A glutamate on a loop, next to an aspartate, gives an acidic character to the binding site on this target, a Rieske (2Fe-2S) domain protein from Pseudomonadota. The binder is a 123-residue nanobody, numbered sequentially along its chain and not by an antibody scheme. All structures and outcomes here are computed, and none comes from an assay.

Target sequence: MSWIKTIETARLADEGVACAEAAGRRIAFYEVEGEFFATDDLCTHGRAFLSDGYLDGHMIECPLHQGLFDVRTGAPCGAPCTEAIRTYPVRVEDGVLHVMVEEG

Starting nanobody: QLQLVESGGGLVQAGGSLRLSCTASGFTKAMGWFRQGPGKEREFVASIIWSSGIANYADSVKGRFTISRDNAKNTLYLQMNSLKSEDTAVYYCAAARPRVRPGVTGPSLYAYWGKGTRVTVSS

Predicted complex (target, then binder):
Amino acid sequence: MSWIKTIETARLADEGVACAEAAGRRIAFYEVEGEFFATDDLCTHGRAFLSDGYLDGHMIECPLHQGLFDVRTGAPCGAPCTEAIRTYPVRVEDGVLHVMVEEG
Amino acid sequence: QLQLVESGGGLVQAGGSLRLSCTASGFTKAMGWFRQGPGKEREFVASIIWSSGIANYADSVKGRFTISRDNAKNTLYLQMNSLKSEDTAVYYCAAARPRVRPGVTGPSLYAYWGKGTRVTVSS
């Protein structure tokens, strides 16, 4: 596990969500009320990216099936989603997002 | 300022096909095609999520039209097959404003528009 430097926080300004790659994983970053969060970008249904979805408060809506996940915990919030999405620790250093991910 | 330029319009016989192109100086999360027929309001035709290619269509064109994009060419497409006289319109390329739900059809949710390209379907 290591901190991996990714994208600038400015990438989140317009949509509140953006994707990046870290250690071979596609990661979604979120900004909500000045705090930052990270999850896997691929929705648990496996066919859409959460970074393409709609962020409303702490809820990210999958663009294909409208499943909702809490970005703080990864918890699904009702049908059709039953599985949590993986979250990752995030920190910001000098305006750049870092994510804690297993290498390999 | 995002700039959109449509091309590919023209005169085509009913039952025919036409491919519209839209070259963009940049993209937003959702891109779309709208059309405005004579004496009518501008109406939704199709939209696409740029990064994934997930598409949404108006019922009137579903099965006949296909929206697509080519990231390498910075180009949005609309393939129009089985054209009908009702498809006669000026077609506009549009880019959605930030923080909208993907798949929305209202023109007020689109911030950037091209000048349009005319499609005339003759019987």

That glutamate is target E15, and in the starting model it meets binder K29 and R99. Binder I49 and S51 contact target D52, while binder R101 reaches target Y54 and E61. Each candidate makes one mutation in the reference, meaning the best nanobody so far, and is compared with it.

There is reason to expect that K29S makes binding much weaker. In CDR1, K29 forms a salt bridge with target E15, rests against target E15 and D52, and hydrogen bonds to the backbone of target G53. The serine candidate has no reliable pose, plausibly because a short, neutral side chain cannot span these partners.

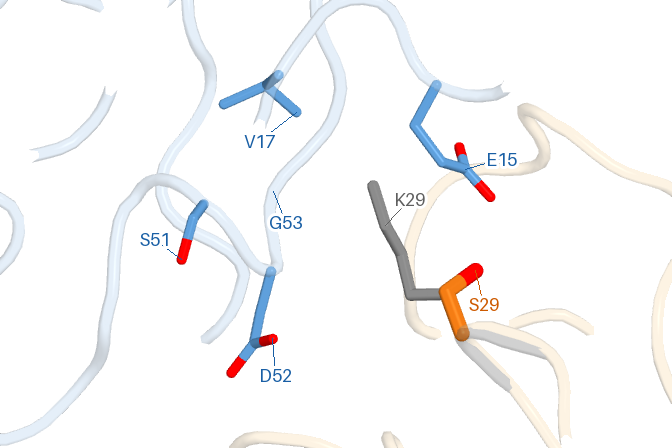
K29S laid onto the reference pose, with the old side chain gray, the new one orange, and target residues including E15, D52 and G53 blue. The close-ups each come from a single predicted structure, whose polar contacts are dashed; the discussion ignores those that don't recur across predictions.

With P98K, predicted binding deteriorates sharply relative to the reference. This CDR3 proline only grazes target D14 and E15, and the lysine version cannot be placed with confidence. A positive charge might seem to suit those acids, but the proline may matter more for holding the loop in shape.

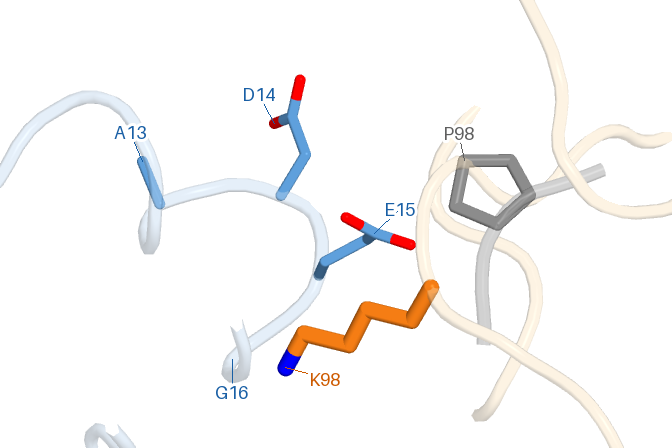
P98K beside target A13, D14, E15 and G16.

R99Y likely makes the nanobody a far looser binder, as modelled. R99, also in CDR3, hydrogen bonds to the backbone of target A13 and D14, lies against D14 and E15, and bonds to E15 through its own backbone. Tyrosine lacks the charge and multiple donors of arginine, which may explain why no dependable complex emerges.

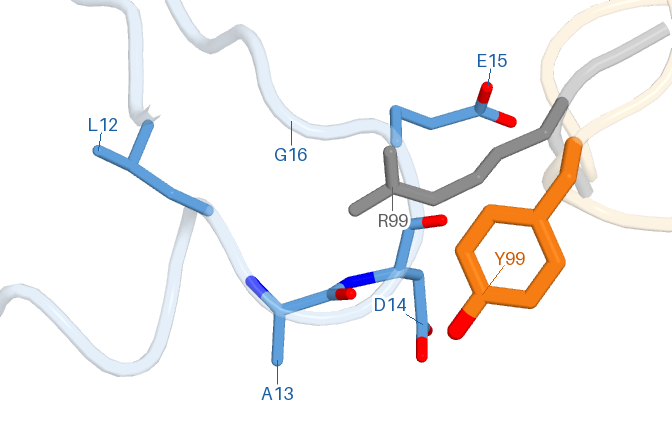
R99Y laid onto the reference pose, with target residues L12 through G16.

S52N is expected to weaken binding greatly. Binder S52, in CDR2, just brushes target D52, and the asparagine candidate has an uncertain placement. So light a contact does not explain so large a loss.

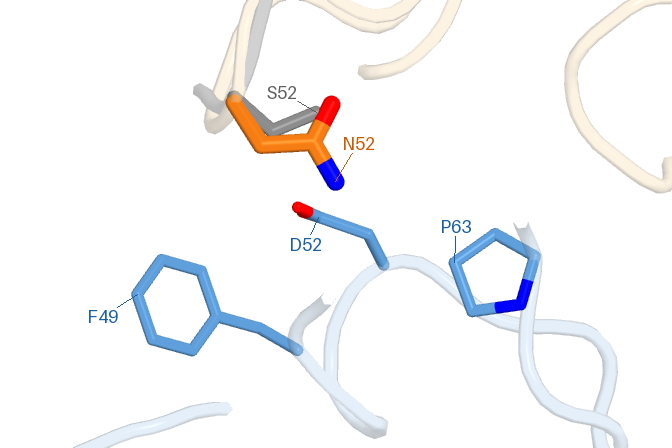
S52N laid onto the reference pose, near target F49, D52 and P63.

For K29T, computed binding falls far below that of the reference. No trustworthy pose replaces the one in which lysine meets target E15, D52 and G53. Threonine, like serine, is short and uncharged, suggesting that a hydroxyl cannot stand in for the salt bridge.

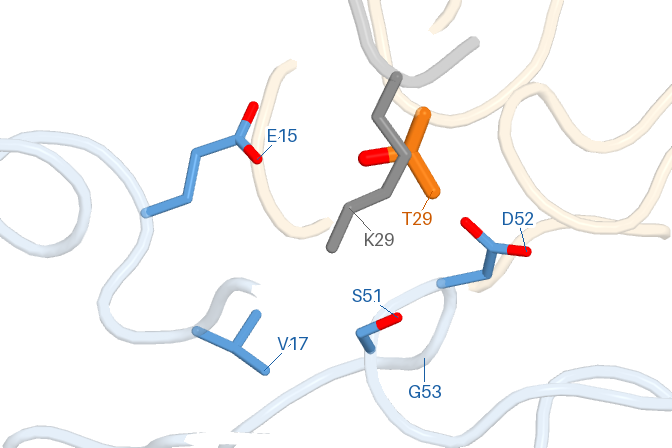
K29T with target E15, D52 and G53.

I54R is predicted to give a much looser binder. In CDR2, I54 makes only glancing contact with target A48, and the arginine candidate finds no convincing fit. The contacts leave the cause open, though the loop may prefer a branched, nonpolar residue here.

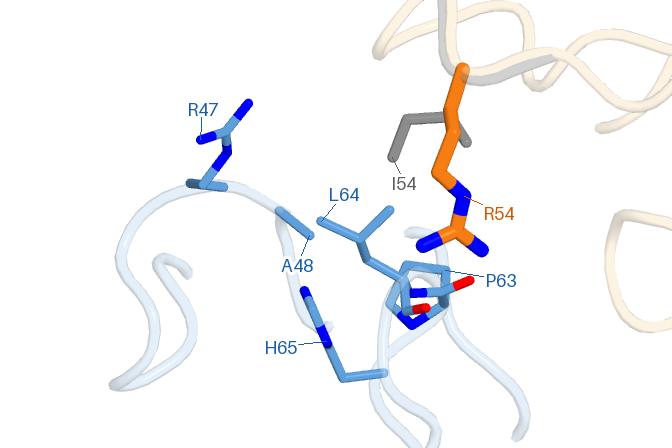
I54R laid onto the reference pose, near target R47, A48, P63 and L64.

Much weaker binding is to be expected from I49D. The CDR2 isoleucine sits against target D52, a helical residue, whereas aspartate leaves the complex poorly defined. Placing one carboxylate beside another probably adds repulsion while removing packing surface.

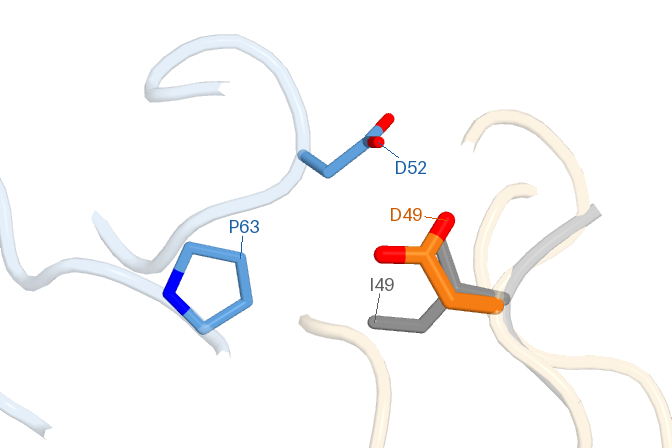
I49D laid onto the reference pose, with target D52 and P63.

With R99K, modelled binding deteriorates relative to the reference. Lysine keeps the positive charge, and the loss is milder than with tyrosine, yet the pose is still unreliable. Its single amine presumably cannot reproduce the hydrogen bonds from arginine to the backbone of target A13 and D14.

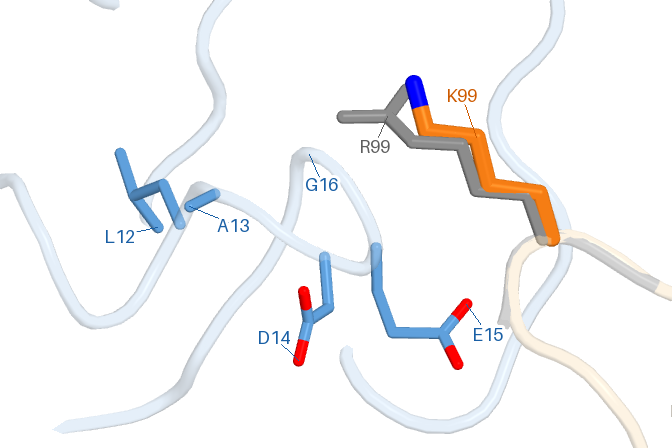
R99K beside target A13, D14 and E15.

S52R likely yields a looser binder, according to the prediction. The faint contact between serine and target D52 gives way to an unsettled pose, although arginine could in principle pair with that acid. Both replacements at this position are larger than serine, so room or loop geometry may be limiting.

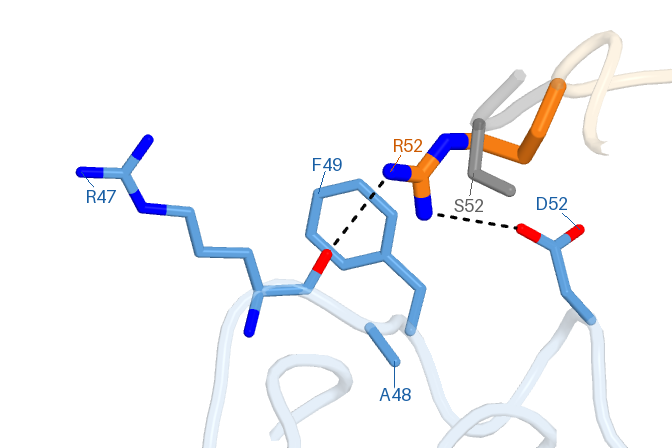
S52R with target R47, A48, F49 and D52.

There are grounds to expect weaker binding from R99G. Glycine removes the side chain that lies along target D14 and E15, and the nanobody is no longer confidently placed. The loss is smaller than with tyrosine, perhaps because glycine adds no ill-fitting bulk.

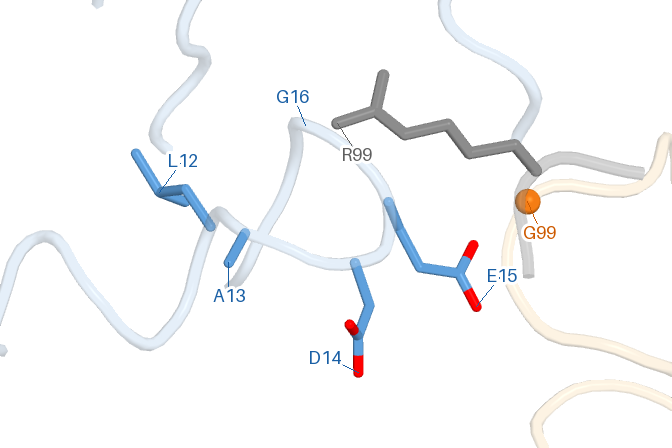
R99G alongside target residues L12 through G16.

For R99P, predicted binding drops steeply, and the starting nanobody remains the reference. Proline lacks both the guanidinium group and a backbone NH, so it is poorly equipped to maintain the hydrogen bonds with target A13, D14 and E15. No credible pose results, and the rigid ring may also distort CDR3.

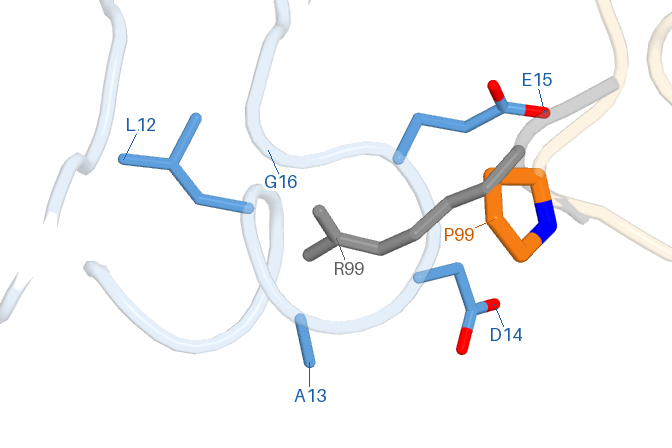
R99P near target A13, D14 and E15.

G103F is predicted to make the nanobody a tighter binder. The CDR3 glycine has no consistent target contact, while phenylalanine lightly touches target P63. Aromatic rings often sit well against proline, though reduced loop flexibility could also contribute. The G103F candidate becomes the reference.

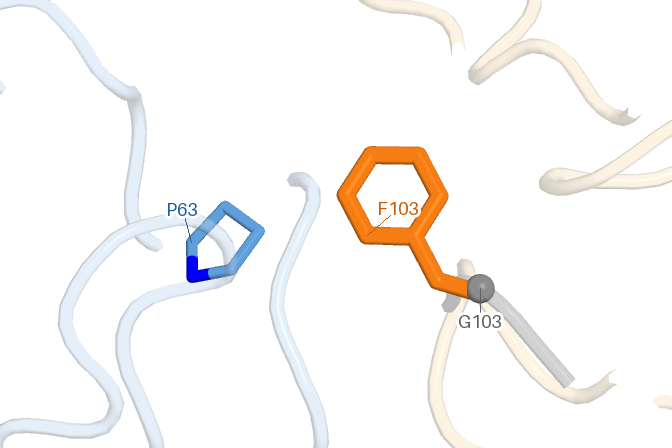
G103F with target P63.

There is reason to expect that I49N makes binding much weaker. In the current reference, I49 nestles against both target D52 and P63, but with asparagine the arrangement is uncertain. Since a neutral amide fares poorly too, lost nonpolar packing may account for both replacements better than charge repulsion alone.

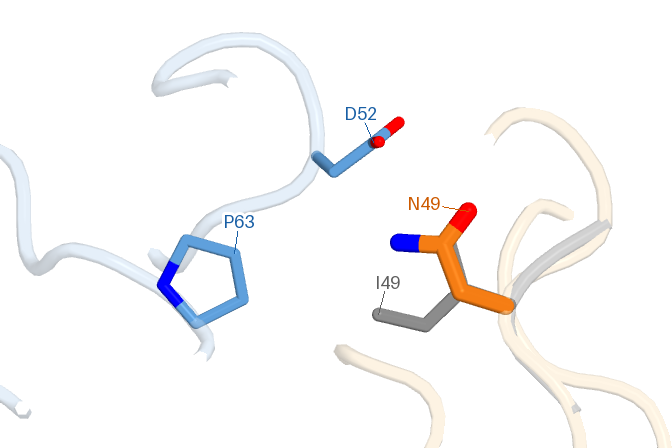
I49N laid onto the reference pose, beside target D52 and P63.

With A96L, computed binding improves on the reference. Neither alanine nor leucine at this early CDR3 position keeps in contact with the target, so the interface offers no direct explanation. Leucine might support the loop through packing within the nanobody. The reference now carries A96L and G103F.

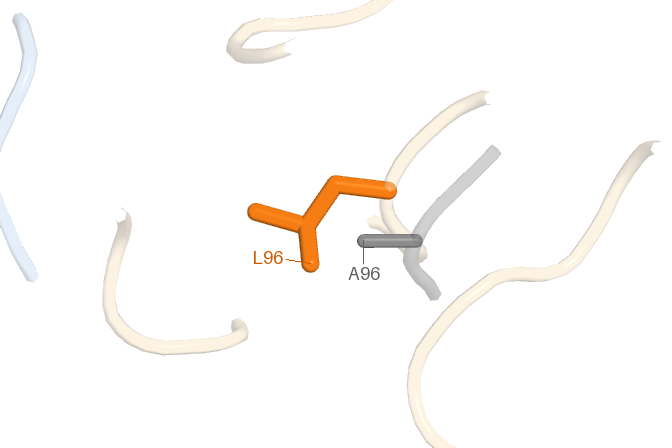
A96L, with no target residue close enough to be drawn.

R101W likely makes a far looser binder in the model. From CDR3, R101 lies against target Y54 and E61, both on strands, and forms a salt bridge with E61. Tryptophan gives no secure pose, suggesting that a broad aromatic surface cannot replace the flexible reach and charge of arginine.

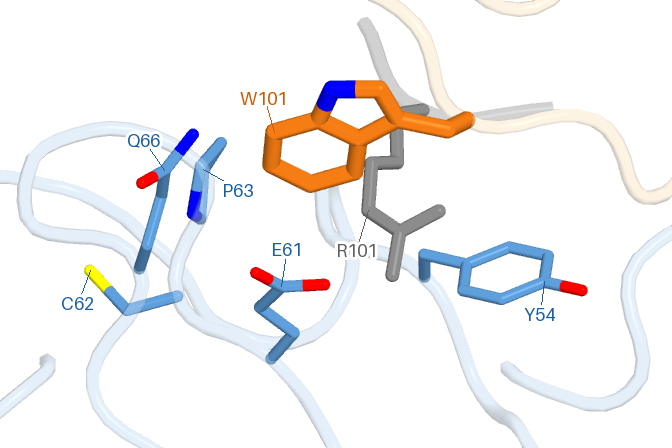
R101W with target Y54, E61, P63 and Q66.

P102W is expected to make binding stronger. The CDR3 proline already rests on target P63, and tryptophan keeps that packing while adding a hydrogen bond to the P63 backbone. Neighbouring binder F103 also gains packing against target Q66. The benefit may come from a large ring that can also donate a hydrogen bond, together with a better seated loop. This mutation is carried forward.

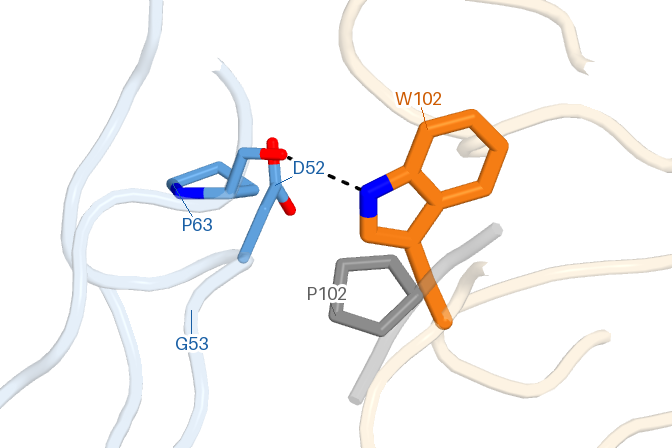
P102W near target D52, G53 and P63.

The best design overall combines A96L, P102W and G103F. It ranks far above the starting nanobody in predicted binding, and its modelled interface is moderately confident.

Final nanobody: QLQLVESGGGLVQAGGSLRLSCTASGFTKAMGWFRQGPGKEREFVASIIWSSGIANYADSVKGRFTISRDNAKNTLYLQMNSLKSEDTAVYYCAALRPRVRWFVTGPSLYAYWGKGTRVTVSS

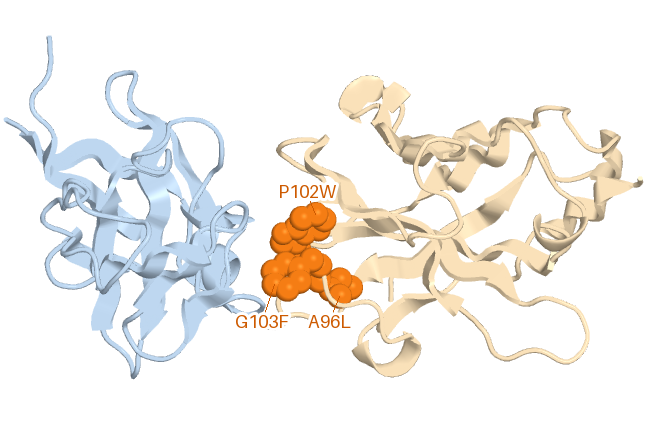
The whole final complex, with the target pale blue, the binder pale orange, and the side chains changed by A96L, P102W and G103F as orange spheres.

The predictions favor a binder that meets this target's acidic surface with long, positive side chains in specific places. These are lysine at binder position 29 for target E15, arginine at 99 for the target loop from A13 to E15, and arginine at 101 for target E61 and Y54. Around target D52 and P63, they favor nonpolar isoleucine at binder position 49. Binder S51 supplies a hydrogen bond to target D52, although no candidate tests it. Further along CDR3, the preferred residues are aromatic, with tryptophan at 102 against target P63 and phenylalanine at 103 against target Q66. Leucine at 96 appears to help indirectly.

The predictions argue against replacing the three basic residues, even with lysine at 99, against a polar residue at 49, and against enlarging binder S52. Extra positive charge is no general remedy, since it lowers predicted binding at binder positions 52, 54 and 98. Residues with faint initial contacts also deserve care: binder I54 and P98 each tolerate their tested replacement poorly, and in the final model they pack against target L64 and D14, respectively.